User: An arginine in a loop of uridine kinase from Gordonia sits between two aspartates of a nanobody in the starting model. What makes a design better at this site?

The target is: MENTAVPAYRPIDPEGLVVTCAERCAALPGQPVVGIDGAVAARPDLLALRVIEVLRSRGRAAEVVRVGDYVRPASLRLEWGPHDPEAFTTSWYDFAALRREVLDGIRDHQRWLPRLWDELSDRSFRDQRLDAASGQITLIAGEMVVRDDLDLDLTIALRMSRAALLRRTPSDRQWTIDPLLDHQRDAPDPDVEVRYDHPDRPALRG

The starting nanobody is: QVQLVESGGGLVQVGGSLRLSCVVSGSIFSGDDVGWYRQAPGKRREMVADILSDDITFYAGSVKGRFTISRDNAKKTSYLQMNNVKPEDTGVYYCRLNSNRLYWGQGTQVTVSS

This is the structural model for those sequences.
Amino acid sequence: MENTAVPAYRPIDPEGLVVTCAERCAALPGQPVVGIDGAVAARPDLLALRVIEVLRSRGRAAEVVRVGDYVRPASLRLEWGPHDPEAFTTSWYDFAALRREVLDGIRDHQRWLPRLWDELSDRSFRDQRLDAASGQITLIAGEMVVRDDLDLDLTIALRMSRAALLRRTPSDRQWTIDPLLDHQRDAPDPDVEVRYDHPDRPALRG
Amino acid sequence: QVQLVESGGGLVQVGGSLRLSCVVSGSIFSGDDVGWYRQAPGKRREMVADILSDDITFYAGSVKGRFTISRDNAKKTSYLQMNNVKPEDTGVYYCRLNSNRLYWGQGTQVTVSS
């Protein structure tokens, strides 16, 4: 009985990464909901937007939901002070609303909500729910998207070392680095893992 | 019909300063991220700076400490303040809006002369 070793990371250029992600998404049946996970410094939102651009150019309905548009109101996030590490991992983003409004919305009701809460104004976006298009691929992009309580059809994780995060994360967000890394250590394994310390020279596994 | 119009490019001497503007129409803007990219002749387009909808900023290492990105949501405008410019800053500067898709401006030329 042989234990299959995890494959080594292979280098890929940034355009190749986008195309590879798009092809993995397009291979999924139905109306898949895909996670693009990463620290804010890794810009998972930007990768997601590039991926949907490829998907749309190939005739596929595709949409992005940003985890940052599902932030909880300030009164809930800041209950324990402005930089509490536990608040970041447990109460910063409304993943229950993401599950309800995006995953369950698409899967059960064919309607989904693109944005919930505007962090800067600390107010609801007041968006209306949208009809899910036939075959729609929906990418949820942001921090802590790989988690046990989201049932995603595919997970793509952009991973940066602590050193890279310290270099690339603005000073007012550096307090989130260690709780984010703790979350990532405890999270399920992603389907696709990308070493992203140098976004111009990514390497992927899976 | 999202449109991005860059302005403020031109000729600038080494060590000088220049301010670029990107005016966005046809978008709410406040919920979107804005980026500045540049392309030198014969090179790939590269990120210069990004400002997210929550005002988090990112800079390329080559411009950090010299360039500042900002946004004014009331005017639907992003600015790129370029200080202490170097010859390698020469190129076409593009504004990009990250909304429900990526939108690009037509670009504005910046030329750094000695």

Advisor: That is the target's Arg43, which forms salt bridges with binder Asp33 and Asp50, numbering sequentially along each chain. All structures and binding outcomes here are computed predictions, not measurements. Each step is built on, and compared with, the best design so far.

User: What does p.Leu102Gly do in the binder's CDR3?

Advisor: It ranks far worse. Leu102 rests against Leu49 in a target helix, and with glycine no reliable binding arrangement emerges. Removing the side chain probably costs a hydrophobic anchor.

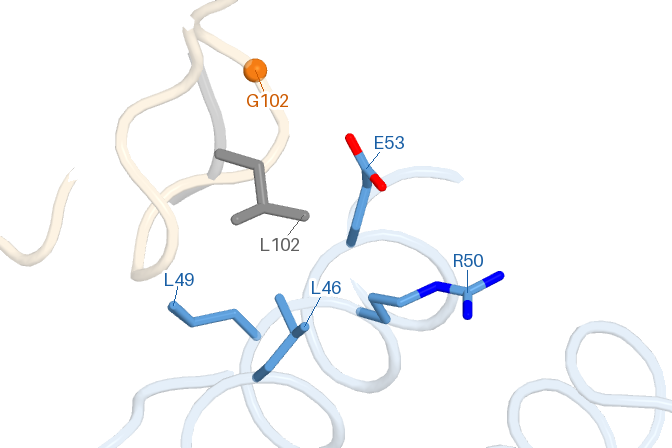
p.Leu102Gly overlaid on the earlier pose, with the old side chain gray, the replacement orange and target Leu46, Leu49, Arg50 and Glu53 blue. In every panel, a dashed line is a polar contact in that particular model; the discussion ignores those that don't recur across predictions.

User: And p.Leu52Ile in CDR2 with p.Leu102Ile?

Advisor: The pair ranks far worse, with no dependable pose. Binder Leu52 only grazes target Val40 and Arg43, while Leu102 meets target Leu49. Isoleucine is equally greasy but branches nearer the backbone, so shape may matter at either position.

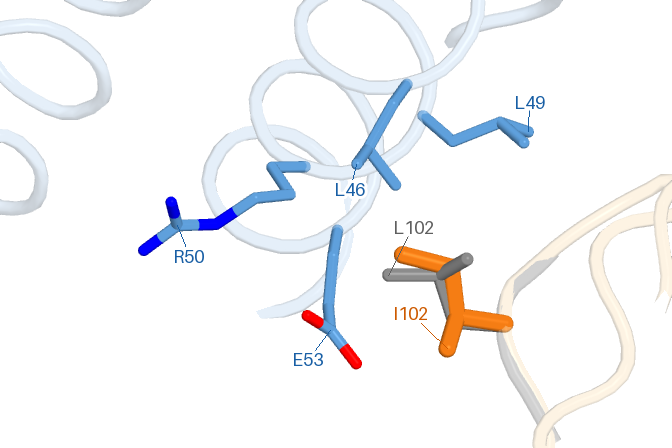
p.Leu102Ile overlaid on the earlier pose, near target Leu46 and Leu49.

User: How about p.Asp50Tyr in CDR2 with p.Arg101Gln in CDR3?

Advisor: This ranks far worse, and the nanobody's placement becomes uncertain. Tyrosine cannot reproduce Asp50's salt bridge to target Arg43, whereas binder Arg101 merely brushes target Leu49 and Arg56. The lost bridge is the likelier cause, though neither replacement is tested alone.

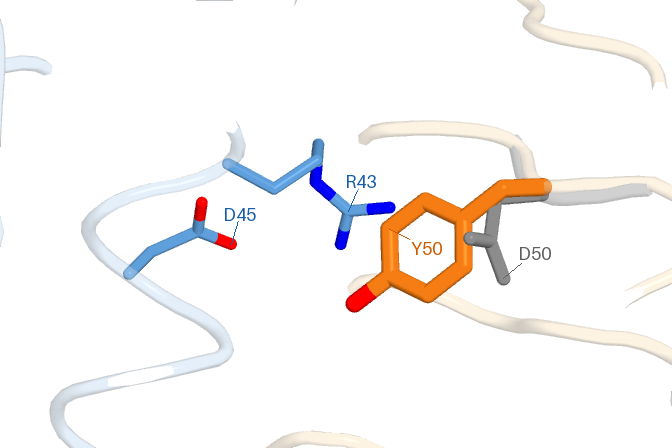
p.Asp50Tyr overlaid on the earlier pose, near target Arg43 and Asp45.

User: What about p.Asp33Ser in CDR1 with p.Ile56Arg in CDR2?

Advisor: Together they rank far worse, leaving no convincing pose. Serine removes a charge partner of target Arg43. Arginine puts positive charge where Ile56 lies against target Pro170 and the positive Arg173. Either could be responsible.

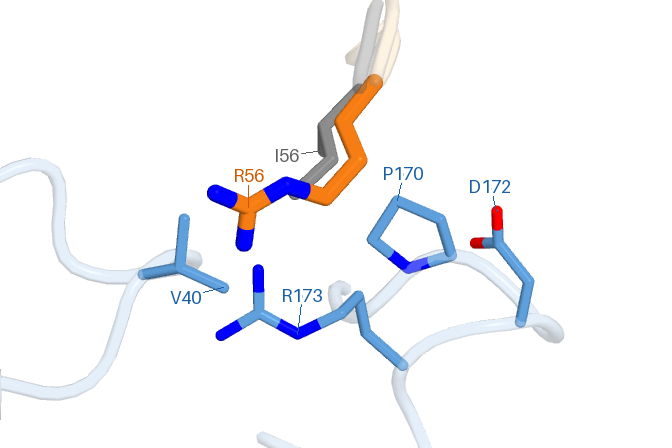
p.Ile56Arg overlaid on the earlier pose, near target Pro170 and Arg173.

User: What happens with p.Asp55Gln in CDR2?

Advisor: It ranks far better and is carried forward. Asp55 skims target Leu120, glutamine finds no lasting partner, and binder Asp33 loses its bridge to target Arg43. These contacts do not explain the gain, though shedding negative charge from an acidic loop may help.

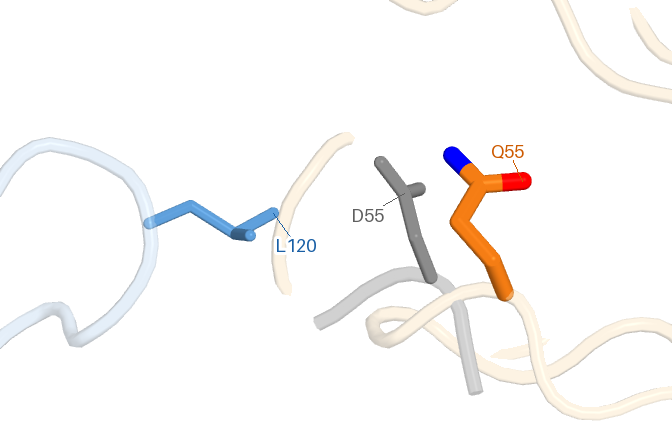
p.Asp55Gln beside target Leu120.

User: And p.Arg96Glu in CDR3?

Advisor: The design ranks far worse. Binder Arg96 lies near the like-charged target Arg43, so reversing its charge looks attractive, yet no trustworthy pose results. Simple charge matching does not account for this position.

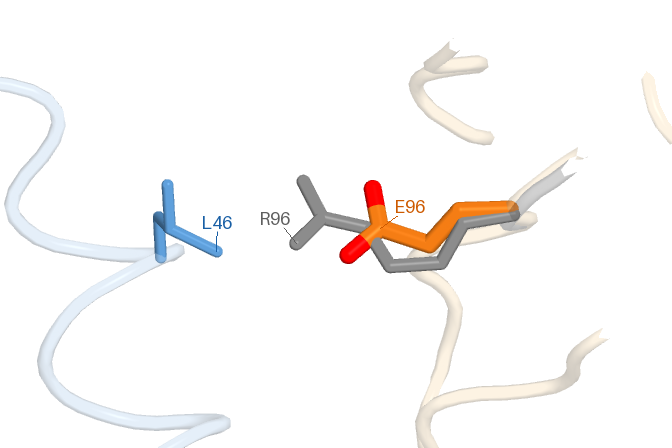
p.Arg96Glu overlaid on the earlier pose, near target Leu46.

User: What do p.Ser53Arg and p.Thr57Lys do in CDR2?

Advisor: They rank better, and both stay. Ser53 hardly reaches target Leu120, but the longer arginine forms a salt bridge with target Asp69, despite the positive target Arg66 nearby. Binder Asp33 also pairs with that Arg66. Position 57 has no persistent target contact before or after, so Arg53 plausibly contributes more, although it is not isolated.

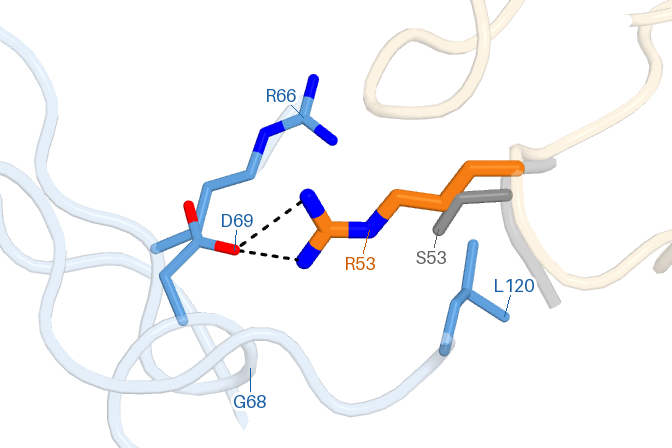
p.Ser53Arg among target Arg66, Gly68, Asp69 and Leu120.

User: How does p.Asp54Asn fare in the same loop?

Advisor: It ranks better and joins the best design so far. Asp54, initially bridged to target Arg173, by now scarcely touches it. Asparagine hydrogen-bonds to and nestles against target Glu119, which an aspartate would tend to repel.

Elsewhere, binder Phe58 regains target Val40 and Pro170, and binder Asp33 switches from target Arg66 back to Arg43. Binder Asp50 loses packing against target Arg43, and binder Asn98 loses its backbone hydrogen bond with target Arg66.

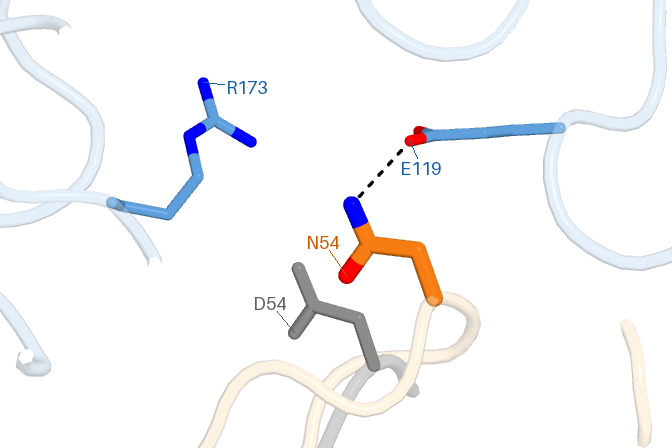
p.Asp54Asn with target Glu119 and Arg173.

User: What of p.Phe58Tyr in CDR2 with p.Ser99Ala in CDR3?

Advisor: That combination ranks far worse. Tyrosine keeps Phe58's contacts with target Ala41, Arg43 and Pro170 but loses Val40, perhaps because its hydroxyl suits this largely nonpolar patch poorly. Position 99 gives up its backbone hydrogen bond with target Arg66, while binder Asn98 gains one.

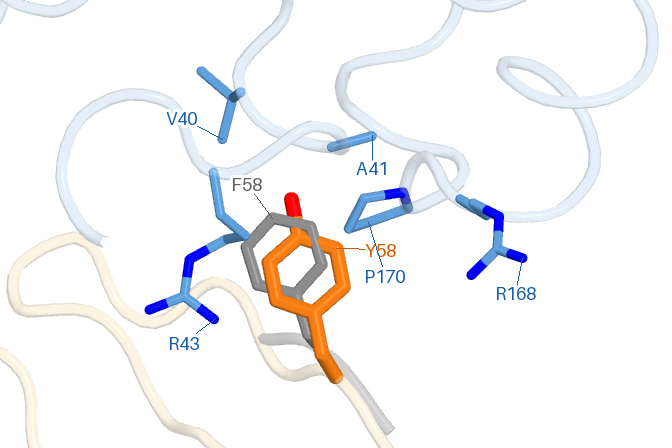
p.Phe58Tyr among target Val40, Ala41, Arg43 and Pro170.

User: And p.Arg53Leu with p.Asn98Tyr?

Advisor: They rank far worse. Leucine trades the salt bridge to target Asp69 for contact with target Gly68. Tyr98 leaves target Leu49, leaning on target Arg66 and hydrogen-bonding to the backbone of target Val64. The nanobody shifts, binder Asn54 loses target Glu119, and binder Asp33 swaps target Arg43 for Arg66. The new contacts apparently cannot compensate, and blame cannot be divided between the replacements.

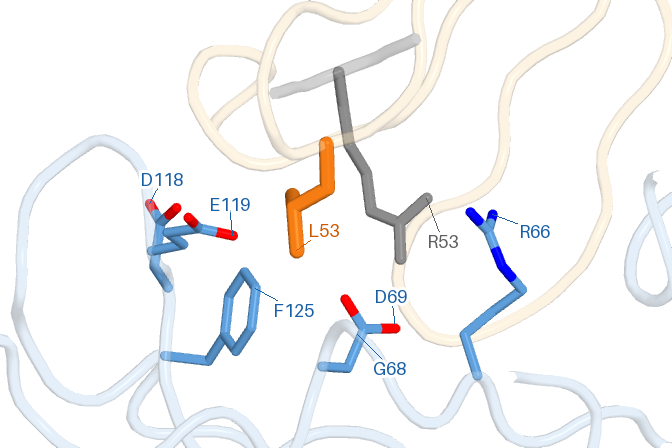
p.Arg53Leu near target Arg66, Gly68 and Asp69.

User: What does p.Ser99Ala do alone?

Advisor: It ranks about the same and is not kept. The backbone hydrogen bond with target Arg66 survives, needing no serine hydroxyl, though binder Asp33 loses its bridge to target Arg43. This points to Tyr58, or its combination with Ala99, as the earlier problem.

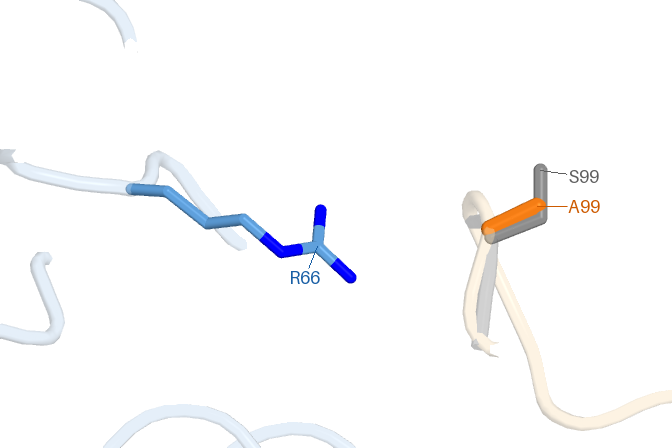
p.Ser99Ala beside target Arg66.

User: How about p.Asn54His?

Advisor: Histidine ranks worse. It only brushes target Glu119 and Arg173, losing asparagine's hydrogen bond, and binder Phe58 slips off target Val40 and Pro170. Removing the original negative charge seems insufficient without the amide's fit.

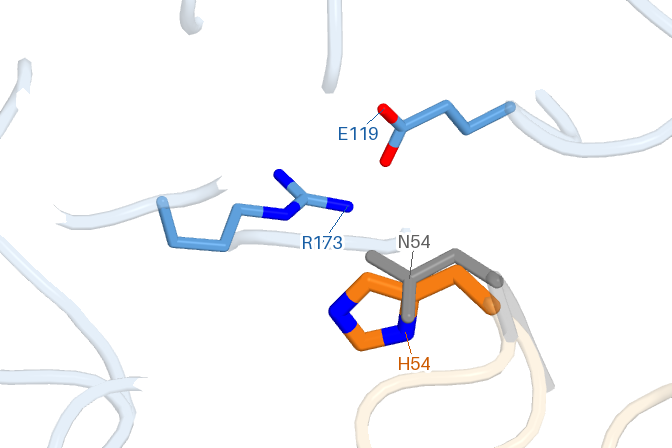
p.Asn54His with target Glu119 and Arg173.

User: And p.Arg53Tyr with p.Ser99Trp?

Advisor: This pair ranks worse. Tyr53 lies against target Arg66 and Gly68, hydrogen-bonding to the latter's backbone, but the bridge to target Asp69 is gone. Trp99 loses the backbone bond with target Arg66 and just grazes target Leu49. Binder Gly31 and Asp33 pick up target Arg66, and binder Leu102 reaches target Glu53, while binder Arg96 leaves target Leu46. Either aromatic could cause the decline.

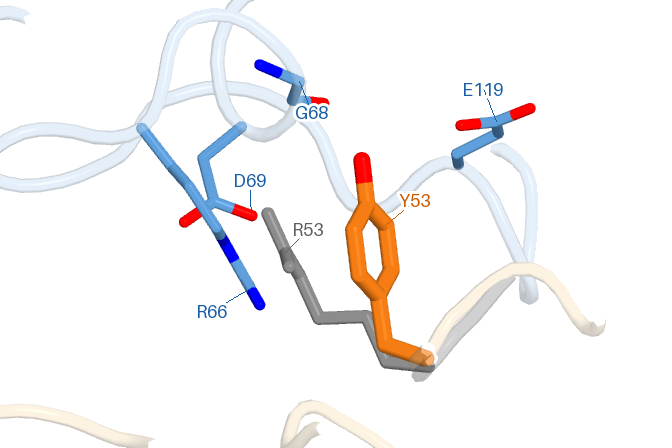
p.Arg53Tyr near target Arg66, Gly68 and Asp69.

User: What happens with p.Arg96Val?

Advisor: It ranks worse. Arg96 now rests on target Leu46, near the positive target Arg50, whereas valine holds no steady contact. Since glutamate also ranks lower, arginine's long reach may outweigh the nearby repulsion.

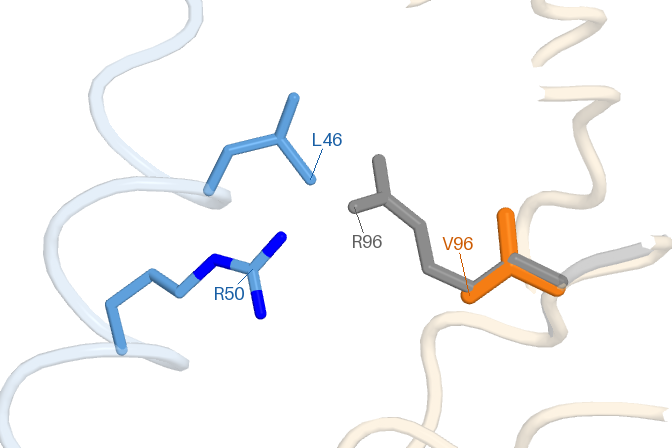
p.Arg96Val near target Leu46 and Arg50.

User: And p.Asn100Trp in CDR3?

Advisor: The result ranks far worse. Tryptophan settles against target Pro114, abandoning Asn100's backbone hydrogen bond with target Arg56, and binder Asn54 loses packing against target Glu119. The bulky ring probably disturbs how the loop sits.

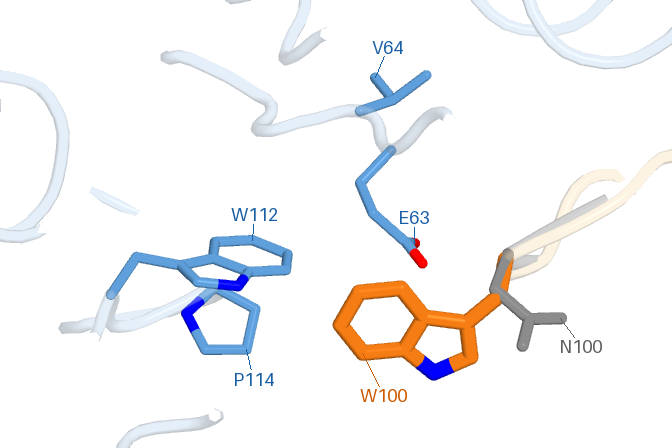
p.Asn100Trp near target Glu63, Val64, Trp112 and Pro114.

User: Which design comes out best, and what does this target want?

Advisor: The best carries p.Ser53Arg, p.Asp54Asn, p.Asp55Gln and p.Thr57Lys. It ranks far better than the start, with a confidently predicted interface.

Its sequence is: QVQLVESGGGLVQVGGSLRLSCVVSGSIFSGDDVGWYRQAPGKRREMVADILRNQIKFYAGSVKGRFTISRDNAKKTSYLQMNNVKPEDTGVYYCRLNSNRLYWGQGTQVTVSS

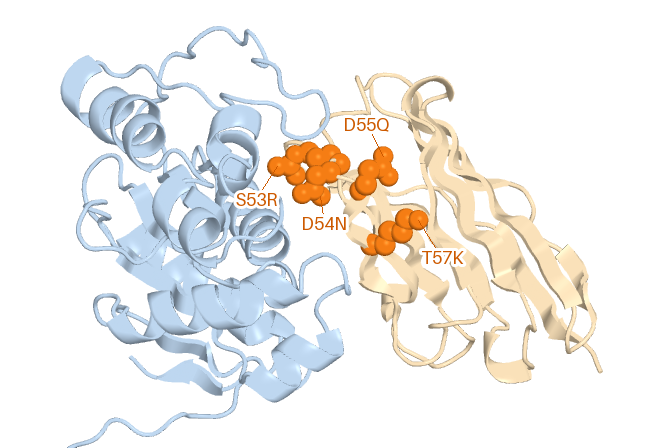
The final complex, with the target pale blue, the binder pale orange and the changed side chains as orange spheres.

The predictions favor a less acidic CDR2, with Arg53 reaching target Asp69, Asn54 bonding to target Glu119, and neutral glutamine at 55. Binder Asp50 and Asp33 meet target Arg43, although the Asp33 bridge comes and goes without tracking rank.

They also favor keeping the binder's nonpolar contacts: Ile56 and Phe58 on the patch around target Pro170, and Leu102 on target Leu46 and Leu49. In CDR3, the long Arg96 covers target Leu46, Asn98 meets target Leu49, and Ser99 and Asn100 make backbone hydrogen bonds with target Arg66 and Arg56, with alanine tolerated at 99.

The predictions argue against glycine at binder position 102, glutamate or valine at 96, histidine at 54 and tryptophan at 100. Tyrosine at 58 and uncharged replacements at 50 or 53 are also suspect, though they appear only in pairs.